Designing a minibinder for a clostridial phosphoesterase

Target, a phosphoesterase from Clostridia (possibly one domain of it): MKLCILSDSHGNEHLVETILMHEQPDMALFLGDGIRDILYTAERLGIPYFALAGNCDIMASAPHERLLILDQKRILMTHGHAYRVKDGLSRLKEYAVQQRADIVLYGHTHLAYAEWYDGCLYLCPGSADRRGSSYALLTLQDGAVRYDFHTME

Starting minibinder, 82 residues: MSKKKKKYALQEYEVTDDGEEKLVKEIPVEDAVSAFNRLINEEDPKGEGISSMTTDKKKKELYKLKIPTPKGTTVFKIIKLN

Predicted structure:
Amino acid sequence: MKLCILSDSHGNEHLVETILMHEQPDMALFLGDGIRDILYTAERLGIPYFALAGNCDIMASAPHERLLILDQKRILMTHGHAYRVKDGLSRLKEYAVQQRADIVLYGHTHLAYAEWYDGCLYLCPGSADRRGSSYALLTLQDGAVRYDFHTME
Amino acid sequence: MSKKKKKYALQEYEVTDDGEEKLVKEIPVEDAVSAFNRLINEEDPKGEGISSMTTDKKKKELYKLKIPTPKGTTVFKIIKLN
């Protein structure tokens, strides 16, 4: 399963569409702050998606986090502002352990980053809000988890 | 134009107190992805459910949403009809 992880597009719907057209993922996961940039784009492209509301998504009715089971992996996706992820990951890590997450996807920091902590992958795709901004691909295959960071120019 | 056979269905189940899944509704759908995207946004807008998906092409169940309620659990499935 190929997942495209996007966040913090802040009104750059065209970039979100370009990324999704290029990558043709099995699913798109949007972590907030620009939720309107994916709402119709993924549907037009025939791509299943989950979208979160971030702290800047004022009128959105979407949740700030979701728990998924994709190809037997427990994935916690969150915008991250509730856990103050700009100040470190300790609060998010406590919650993820409680949820028995295999993978934690977060946004909000605008910084592409990944680490393994106690067997769990923590990943932020960066922001998709300008040329050269980052996104991530997450591949789930035969119980293995692989990630790559990309930019779109 | 002749009507084409639908390839997918959206199913709704209620989970009884003894844990059995009871089919309540089934709606044929033309597009599994469109049905999936609509289902998530309409039935679990607060993210309280657990969503499952697999790319195993041998399975009939493409997608499942399991939502807890005060009186039990509702399960939605998108399946292949062959």
């Amino acid at each position: 399963m190929k997942l495209c992880i996007l966040s913090d597009s802040h009104g750059n719907e065209h970039l979100v569409e370009t990324i999704l057209m290029h990558e043709q993922p099995d699913m798109a996961l949007f972590l907030g702050d620009g939720i309107r940039d994916i709402l119709y784009t993924a549907e037009r492209l025939g791509i299943p998606y989950f979208a979160l509301a971030g702290n800047c998504d004022i009128m959105a009715s979407a949740p700030h986090e979701r728990l998924l089971i994709l190809d037997q992996k427990r994935i916690l996706m969150t915008h991250g502002h509730a856990y103050r992820v700009k100040d470190g990951l300790s609060r998010l890590k406590e919650y993820a352990v409680q949820q028995r997450a295999d993978i934690v996807l977060y946004g909000h920091t605008h910084l592409a980053y990944a680490e393994w902590y106690d067997g769990c992958l923590y990943l932020c795709p960066g922001s998709a809000d300008r040329r050269g901004s980052s996104y991530a691909l997450l591949t789930l295959q035969d119980g293995a988890v692989r990630y790559d960071f990309h930019t779109m120019e | 134009m002749s009507k084409k056979k639908k390839k997918y269905a959206l199913q709704e189940y209620e989970v009884t107190d003894d844990g059995e899944e009871k089919l309540v509704k089934e709606i044929p759908v033309e597009d599994a992805v469109s049905a999936f995207n609509r289902l998530i946004n309409e039935e679990d807008p607060k993210g309280e459910g657990i969503s499952s998906m697999t790319t195993d092409k041998k399975k009939k169940e493409l997608y499942k949403l399991k939502i807890p309620t005060p009186k039990g659990t509702t399960v939605f499935k998108i399946i292949k009809l062959n």

The site on the target includes strand residues Met1, Met27, Tyr49, Phe50 and Glu65 to Leu70, loop residues such as Asp26, Gly46 to Pro48 and Asp71, and Glu43 in a helix. The starting binder lays its first helix against the Pro48 to Phe50 stretch and pairs its third strand with the target's backbone at Ile69 and Asp71.

All structures and outcomes here are computed, and none is measured. Each candidate makes one change to the working design, the best binder so far, and is compared with it.

1. What does Met53Ala do in the binder's third strand? Prediction: the change is helpful, and it enters the working design. Met53 rests against the target's Met1, Met27 and Pro48. Alanine gives up those contacts but keeps the backbone hydrogen bonds to the target's Ile69 and Asp71. The strand pairing may matter more here than a long side chain, which perhaps crowds the fit.

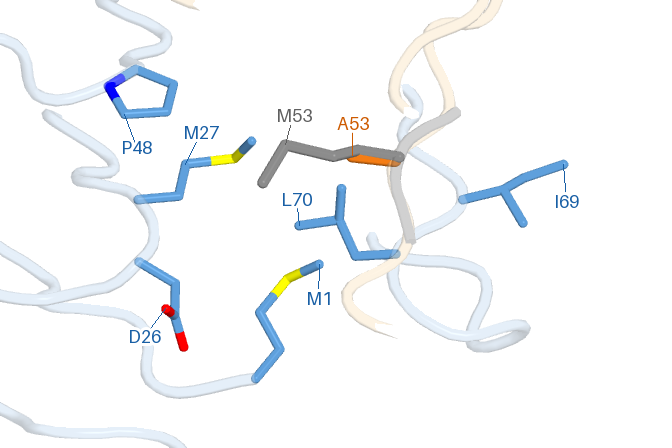
Met53Ala beside target Met1, Asp26, Met27, Pro48, Ile69 and Leu70, with the old side chain gray, the new one orange and target residues blue, as in all close-ups. Dashes in these pictures mark polar contacts in a single prediction; the text goes by what most predictions agree on, which may be fewer bonds.

2. How does Lys46Asn fare in a binder loop? Prediction: it is harmless but brings no real gain, so Lys46 stays. Both side chains only graze the target's Pro63, which suggests that the positive charge contributes little at this edge of the site.

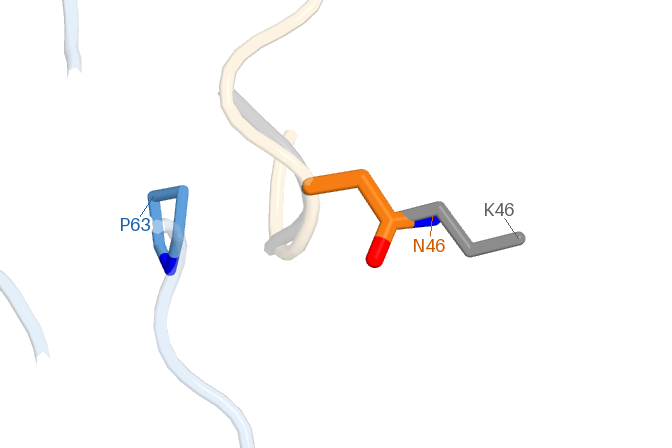
Lys46Asn near the target's Pro63.

3. What follows from Phe36Tyr in the binder's first helix? Prediction: the calculation disfavors it, and Phe36 is retained. Either ring lies against the target's Phe50, so the contacts do not explain the difference. The added hydroxyl may be costly to place in nonpolar surroundings.

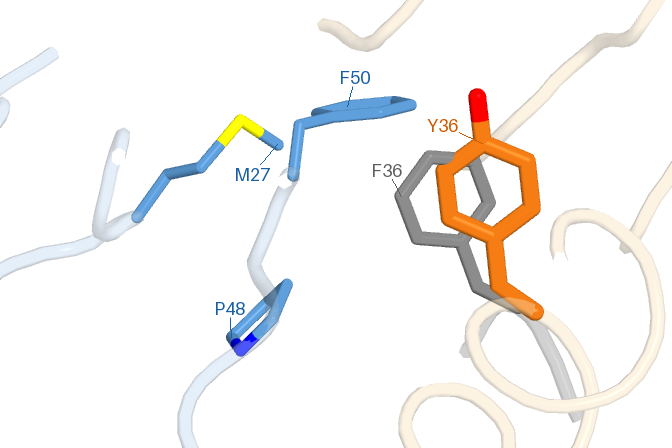
Phe36Tyr with the target's Met27, Pro48 and Phe50.

4. What about Thr55Gln, in the loop after the binder's third strand? Prediction: affinity is expected to be lower, so the change is dropped. Thr55 hydrogen-bonds to the target's Asp71 through both backbone and side chain. Glutamine still touches the target's Met1 and Asp26, but hydrogen-bonds to Asp26 instead. The binder's Ala53 and Thr54 also lose their bonds to Asp71, suggesting that the short threonine holds this whole segment in place.

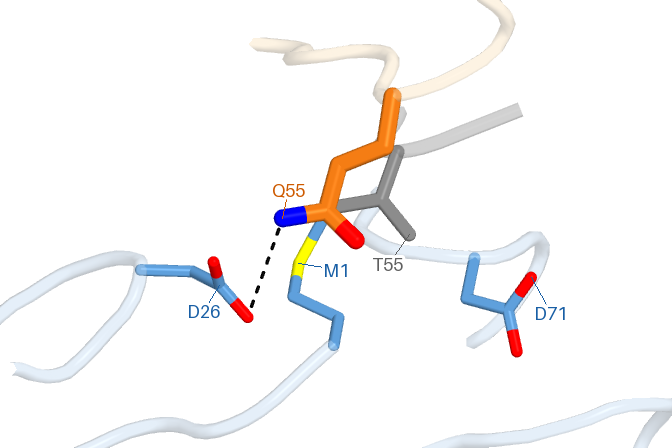
Thr55Gln with the target's Met1, Asp26 and Asp71.

5. How does the binder's third strand take Ser52Leu? Prediction: this candidate is a poorer predicted binder and is set aside. Serine and leucine both sit against the target's Ile69, and the larger group finds no new partner. The contacts give no clear reason, but a nonpolar neighbor evidently does not guarantee a reward for nonpolar bulk.

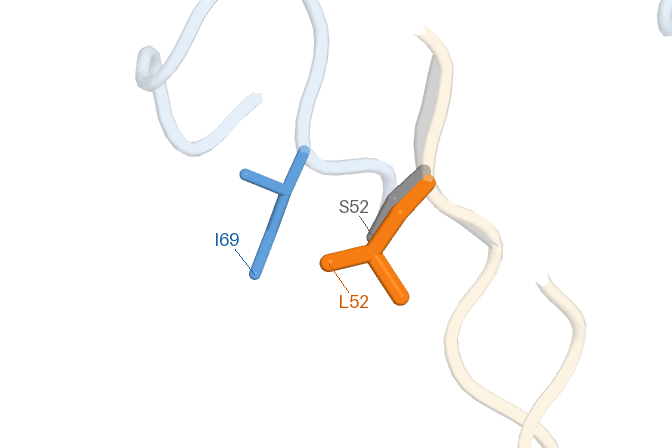
Ser52Leu next to the target's Ile69.

6. What is the effect of Thr54Glu in the same strand? Prediction: it is harmful, and Thr54 remains. Threonine hydrogen-bonds to the target's Asp71, whereas glutamate brings a negative charge close to that acid. The backbone bond from the binder's Ala53 to Asp71 also disappears, consistent with repulsion loosening the end of the strand.

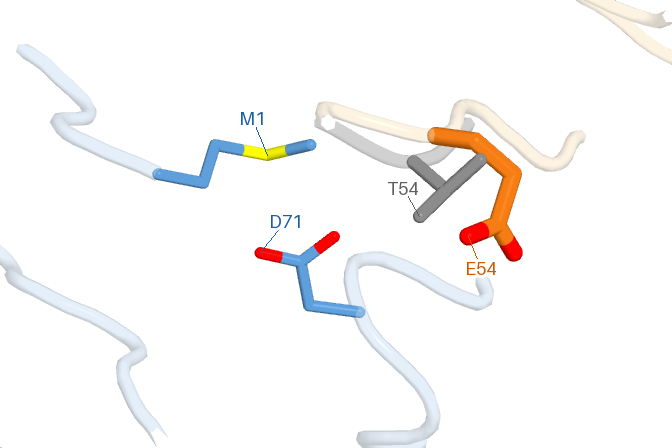
Thr54Glu with the target's Met1 and Asp71.

7. How does Ala53Pro, also in that strand, compare? Prediction: it is disfavored by the calculation, so Ala53 stays. Alanine pairs with the backbone of the target's Ile69 and Asp71, while the proline candidate cannot be placed reliably on the target. Proline lacks an amide hydrogen and restricts backbone shape, so it probably disrupts the pairing that methionine and alanine both allow.

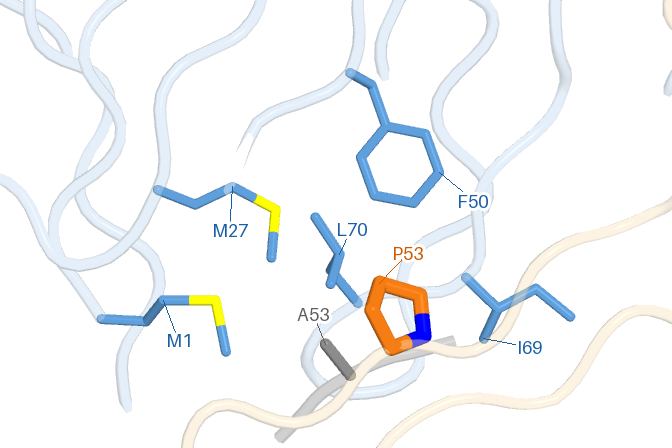
Ala53Pro with the target's Met1, Met27, Phe50, Ile69 and Leu70.

8. What does Asn41Lys do in the binder's first helix? Prediction: the modelled affinity is higher, and Lys41 joins the working design. Asparagine only brushes the target's Tyr49. The longer, positively charged lysine forms a salt bridge with the target's Glu43, the likely source of the gain.

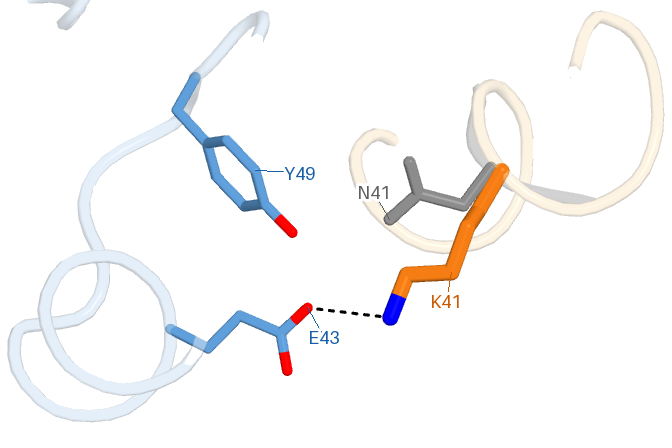
Asn41Lys with the target's Glu43 and Tyr49.

9. What comes of Val29Ile in the binder's second strand? Prediction: this is a better predicted binder, and it becomes the working design. Neither residue makes lasting contact with the target, so the interface offers no explanation. The extra carbon might improve packing within the binder itself.

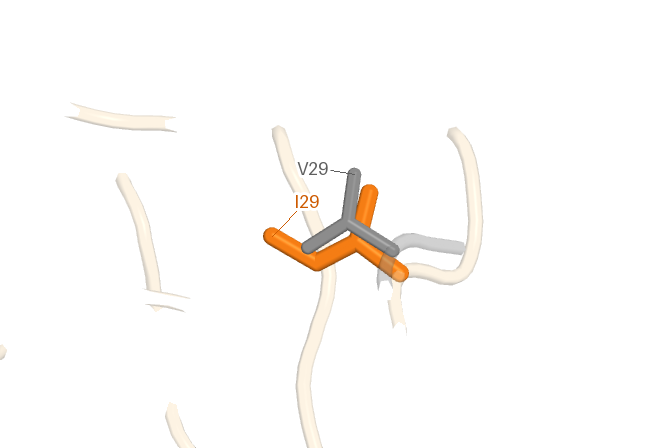
Val29Ile, with no target residue close enough to be drawn.

10. How does Thr54Asn fare in the binder's third strand? Prediction: the calculation disfavors the change, and threonine is kept. The hydrogen bond to the target's Asp71 gives way to glancing contact with Met1 and Asp71. Since neutral asparagine falls short as well as glutamate, charge is probably only part of the story, and the placement of threonine's hydroxyl seems to count.

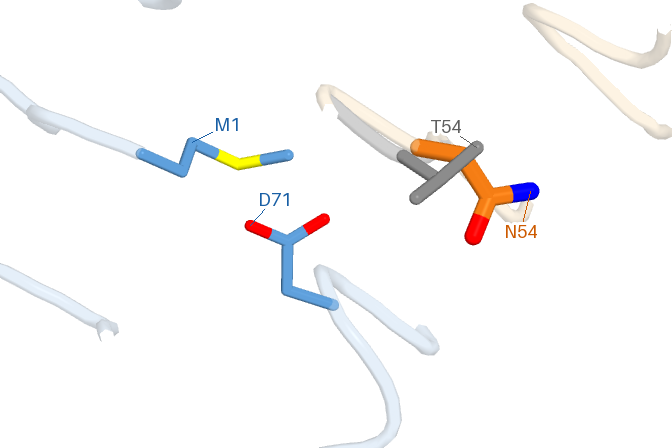
Thr54Asn with the target's Met1 and Asp71.

11. What happens with Ser51Leu, earlier in that strand? Prediction: it is very harmful and is not carried forward. Ser51 touches the target's Phe50 and pairs with the backbone of Leu67 and Ile69. Leucine keeps the Phe50 and Ile69 contacts and reaches the target's Leu68, but loses the Leu67 bond. In the binder's helix, Val33 and Asn37 both lose contact with the target's Ile47, as though the added bulk shifts the binder on the site.

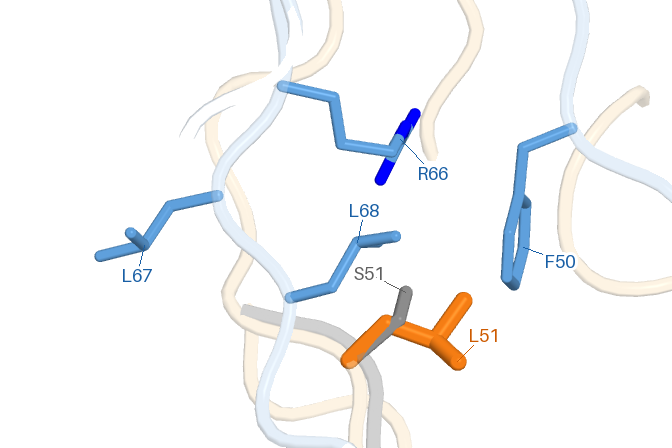
Ser51Leu with the target's Phe50, Arg66, Leu67 and Leu68.

12. What does Asp44Asn do in the loop after the binder's first helix? Prediction: computed affinity is much lower, so Asp44 stays. Aspartate forms a salt bridge with the target's Arg66, and its backbone hydrogen-bonds to the same residue. Asparagine loses both interactions and only skims Arg66. The side chains are nearly the same shape, which points to the negative charge as the important feature.

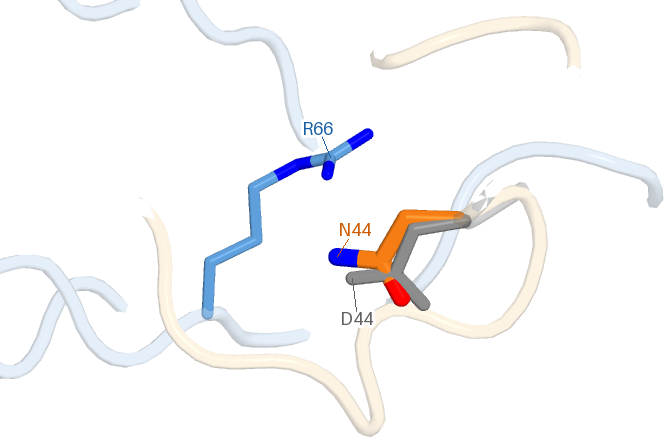
Asp44Asn beside the target's Arg66.

13. How does the binder's first helix take Val33Thr? Prediction: the result is a far poorer predicted binder, and Val33 is retained. Valine nestles against the target's Gly46, Ile47 and Pro48. Threonine keeps only the Ile47 and Pro48 contacts, and the binder's Asn37 loses its bond to the Ile47 backbone. Trading a methyl for a hydroxyl probably suits this nonpolar patch badly.

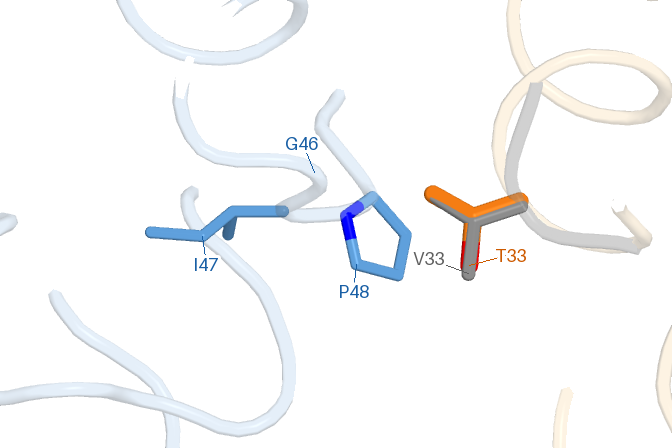
Val33Thr with the target's Gly46, Ile47 and Pro48.

14. What follows from Asn37Tyr, one turn along that helix? Prediction: it is strongly disfavored, leaving the working design as it is. Asn37 touches the target's Tyr49 and hydrogen-bonds to the backbone of Ile47 and Tyr49. Tyrosine keeps the Tyr49 interactions and adds contact with Pro48, but loses the Ile47 bond. The binder's Val33 also leaves the target's Ile47, and the Lys41 salt bridge to the target's Glu43 breaks. The ring appears too large for the helix to sit as before.

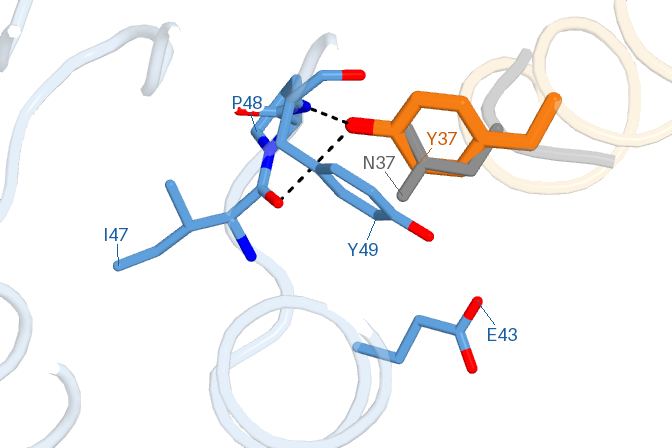
Asn37Tyr with the target's Glu43, Ile47, Pro48 and Tyr49.

15. And what of Asn37Asp at the same position? Prediction: this change is harmful, so Asn37 remains. Aspartate matches asparagine in size but lacks the amide that can donate hydrogen bonds to the target's backbone. Those bonds vanish, a negative charge sits near the target's Glu43, and the binder's Val33 loses contact with the target's Ile47. Together with the tyrosine result, this suggests a need for a compact, neutral donor.

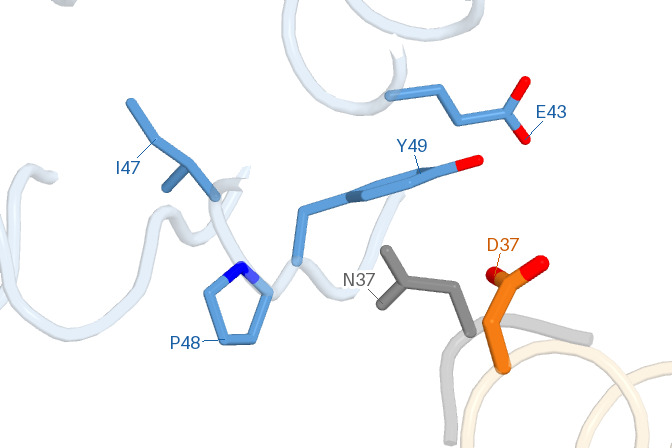
Asn37Asp with the target's Glu43, Ile47, Pro48 and Tyr49.

16. What is the effect of Gly47Val in the loop before the binder's third strand? Prediction: affinity is computed to be far lower, and glycine is kept. Gly47 lightly touches the target's Pro63, Glu65 and Arg66, while valine makes no stable contact. The binder's Ser34 gains a hydrogen bond to the target's Glu43, and its Phe36 gains contact with the target's Met27 and Pro48. However, the salt bridge from binder Lys41 to Glu43 and the backbone bond from binder Asp44 to Arg66 are lost. The loop may need a backbone shape that glycine adopts easily and valine resists.

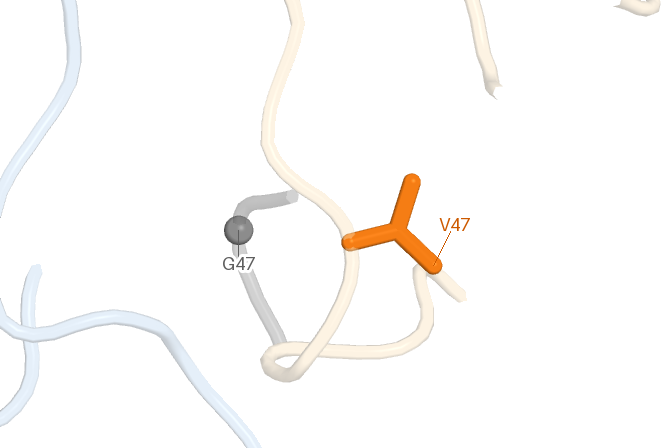
Gly47Val, with the old binder laid onto the new pose and no target residue close enough to be drawn.

17. How does Ser51Ala fare in the binder's third strand? Prediction: the calculation favors it, and Ala51 enters the working design. Alanine keeps serine's contact with the target's Phe50 and its backbone bond to Ile69, though not the bond to Leu67. Leucine loses that bond too, so it cannot account for their opposite outcomes. A plausible reading is that the space beside Phe50 suits a nonpolar group, provided it is small.

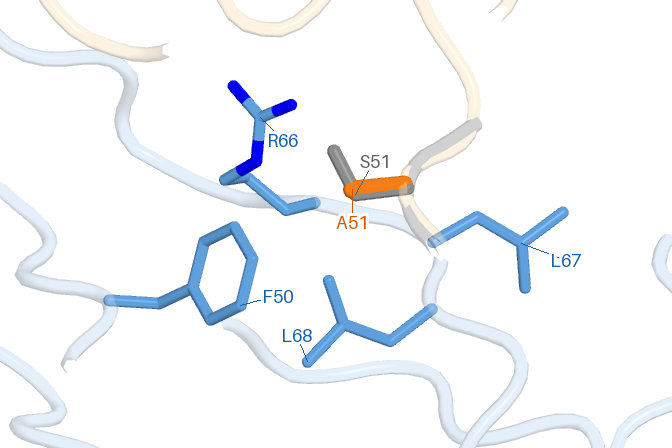
Ser51Ala with the target's Phe50, Arg66, Leu67 and Leu68.

18. What does Thr74Val do in the binder's fifth strand? Prediction: it is about neutral, so Thr74 stays. Neither residue is in sustained contact with the target, and swapping a hydroxyl for a methyl seems to matter little here.

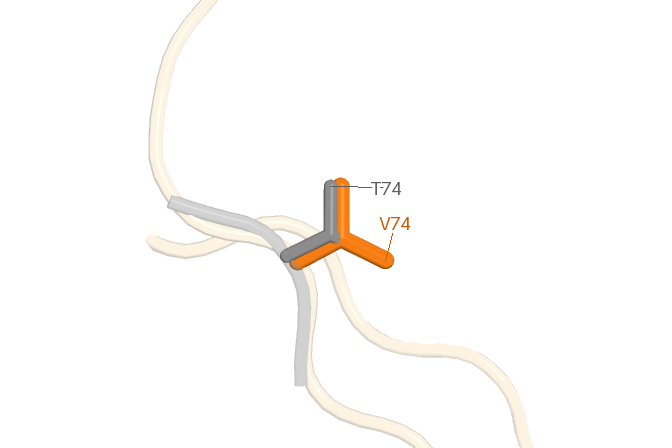
Thr74Val, with no target residue close enough to be drawn.

The best design overall is candidate 17, which carries Val29Ile/Asn41Lys/Ser51Ala/Met53Ala. It is a far better predicted binder than the starting design, and its interface is modelled with confidence.

Final sequence: MSKKKKKYALQEYEVTDDGEEKLVKEIPIEDAVSAFNRLIKEEDPKGEGIASATTDKKKKELYKLKIPTPKGTTVFKIIKLN

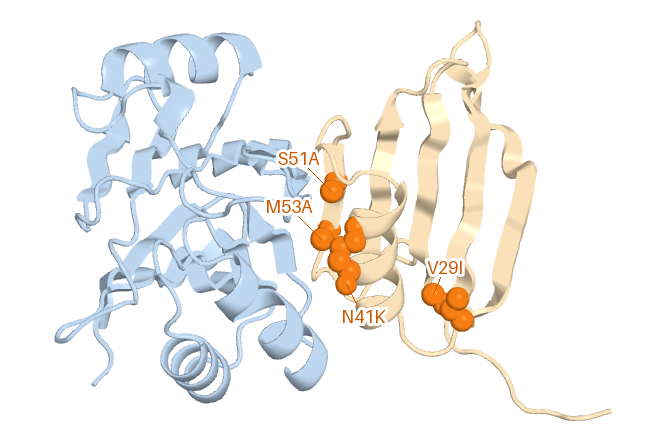
The whole final complex, with the target pale blue, the binder pale orange and the side chains that differ from the start as orange spheres.

What does this target want from a binder? The predictions favor a strand that pairs closely with the target's backbone at Ile69 and Asp71. On the binder, that means small alanines at 51 and 53, serine over leucine at 52, and threonines at 54 and 55 to hydrogen-bond with the target's Asp71. The binder's Ile50 lies against the target's Leu67 and Ile69, though no alternative is tested.

Along the binder's helix, the predictions favor nonpolar Val33 against the target's Ile47 and Pro48, and Phe36 against the target's Phe50, which the untested Ile40 also touches. Binder position 37 needs a compact amide to reach the target's backbone at Ile47 and Tyr49. Opposite charges complete the interface, with binder Lys41 facing the target's Glu43 and binder Asp44 facing the target's Arg66. Away from the interface, glycine is preferred at 47 and isoleucine at 29.

The calculations argue against bulk at binder positions 37 and 51, added hydroxyls at 33 and 36, proline in the pairing strand, loss of the charge at 44, and acidic side chains close to the target's Glu43 or Asp71.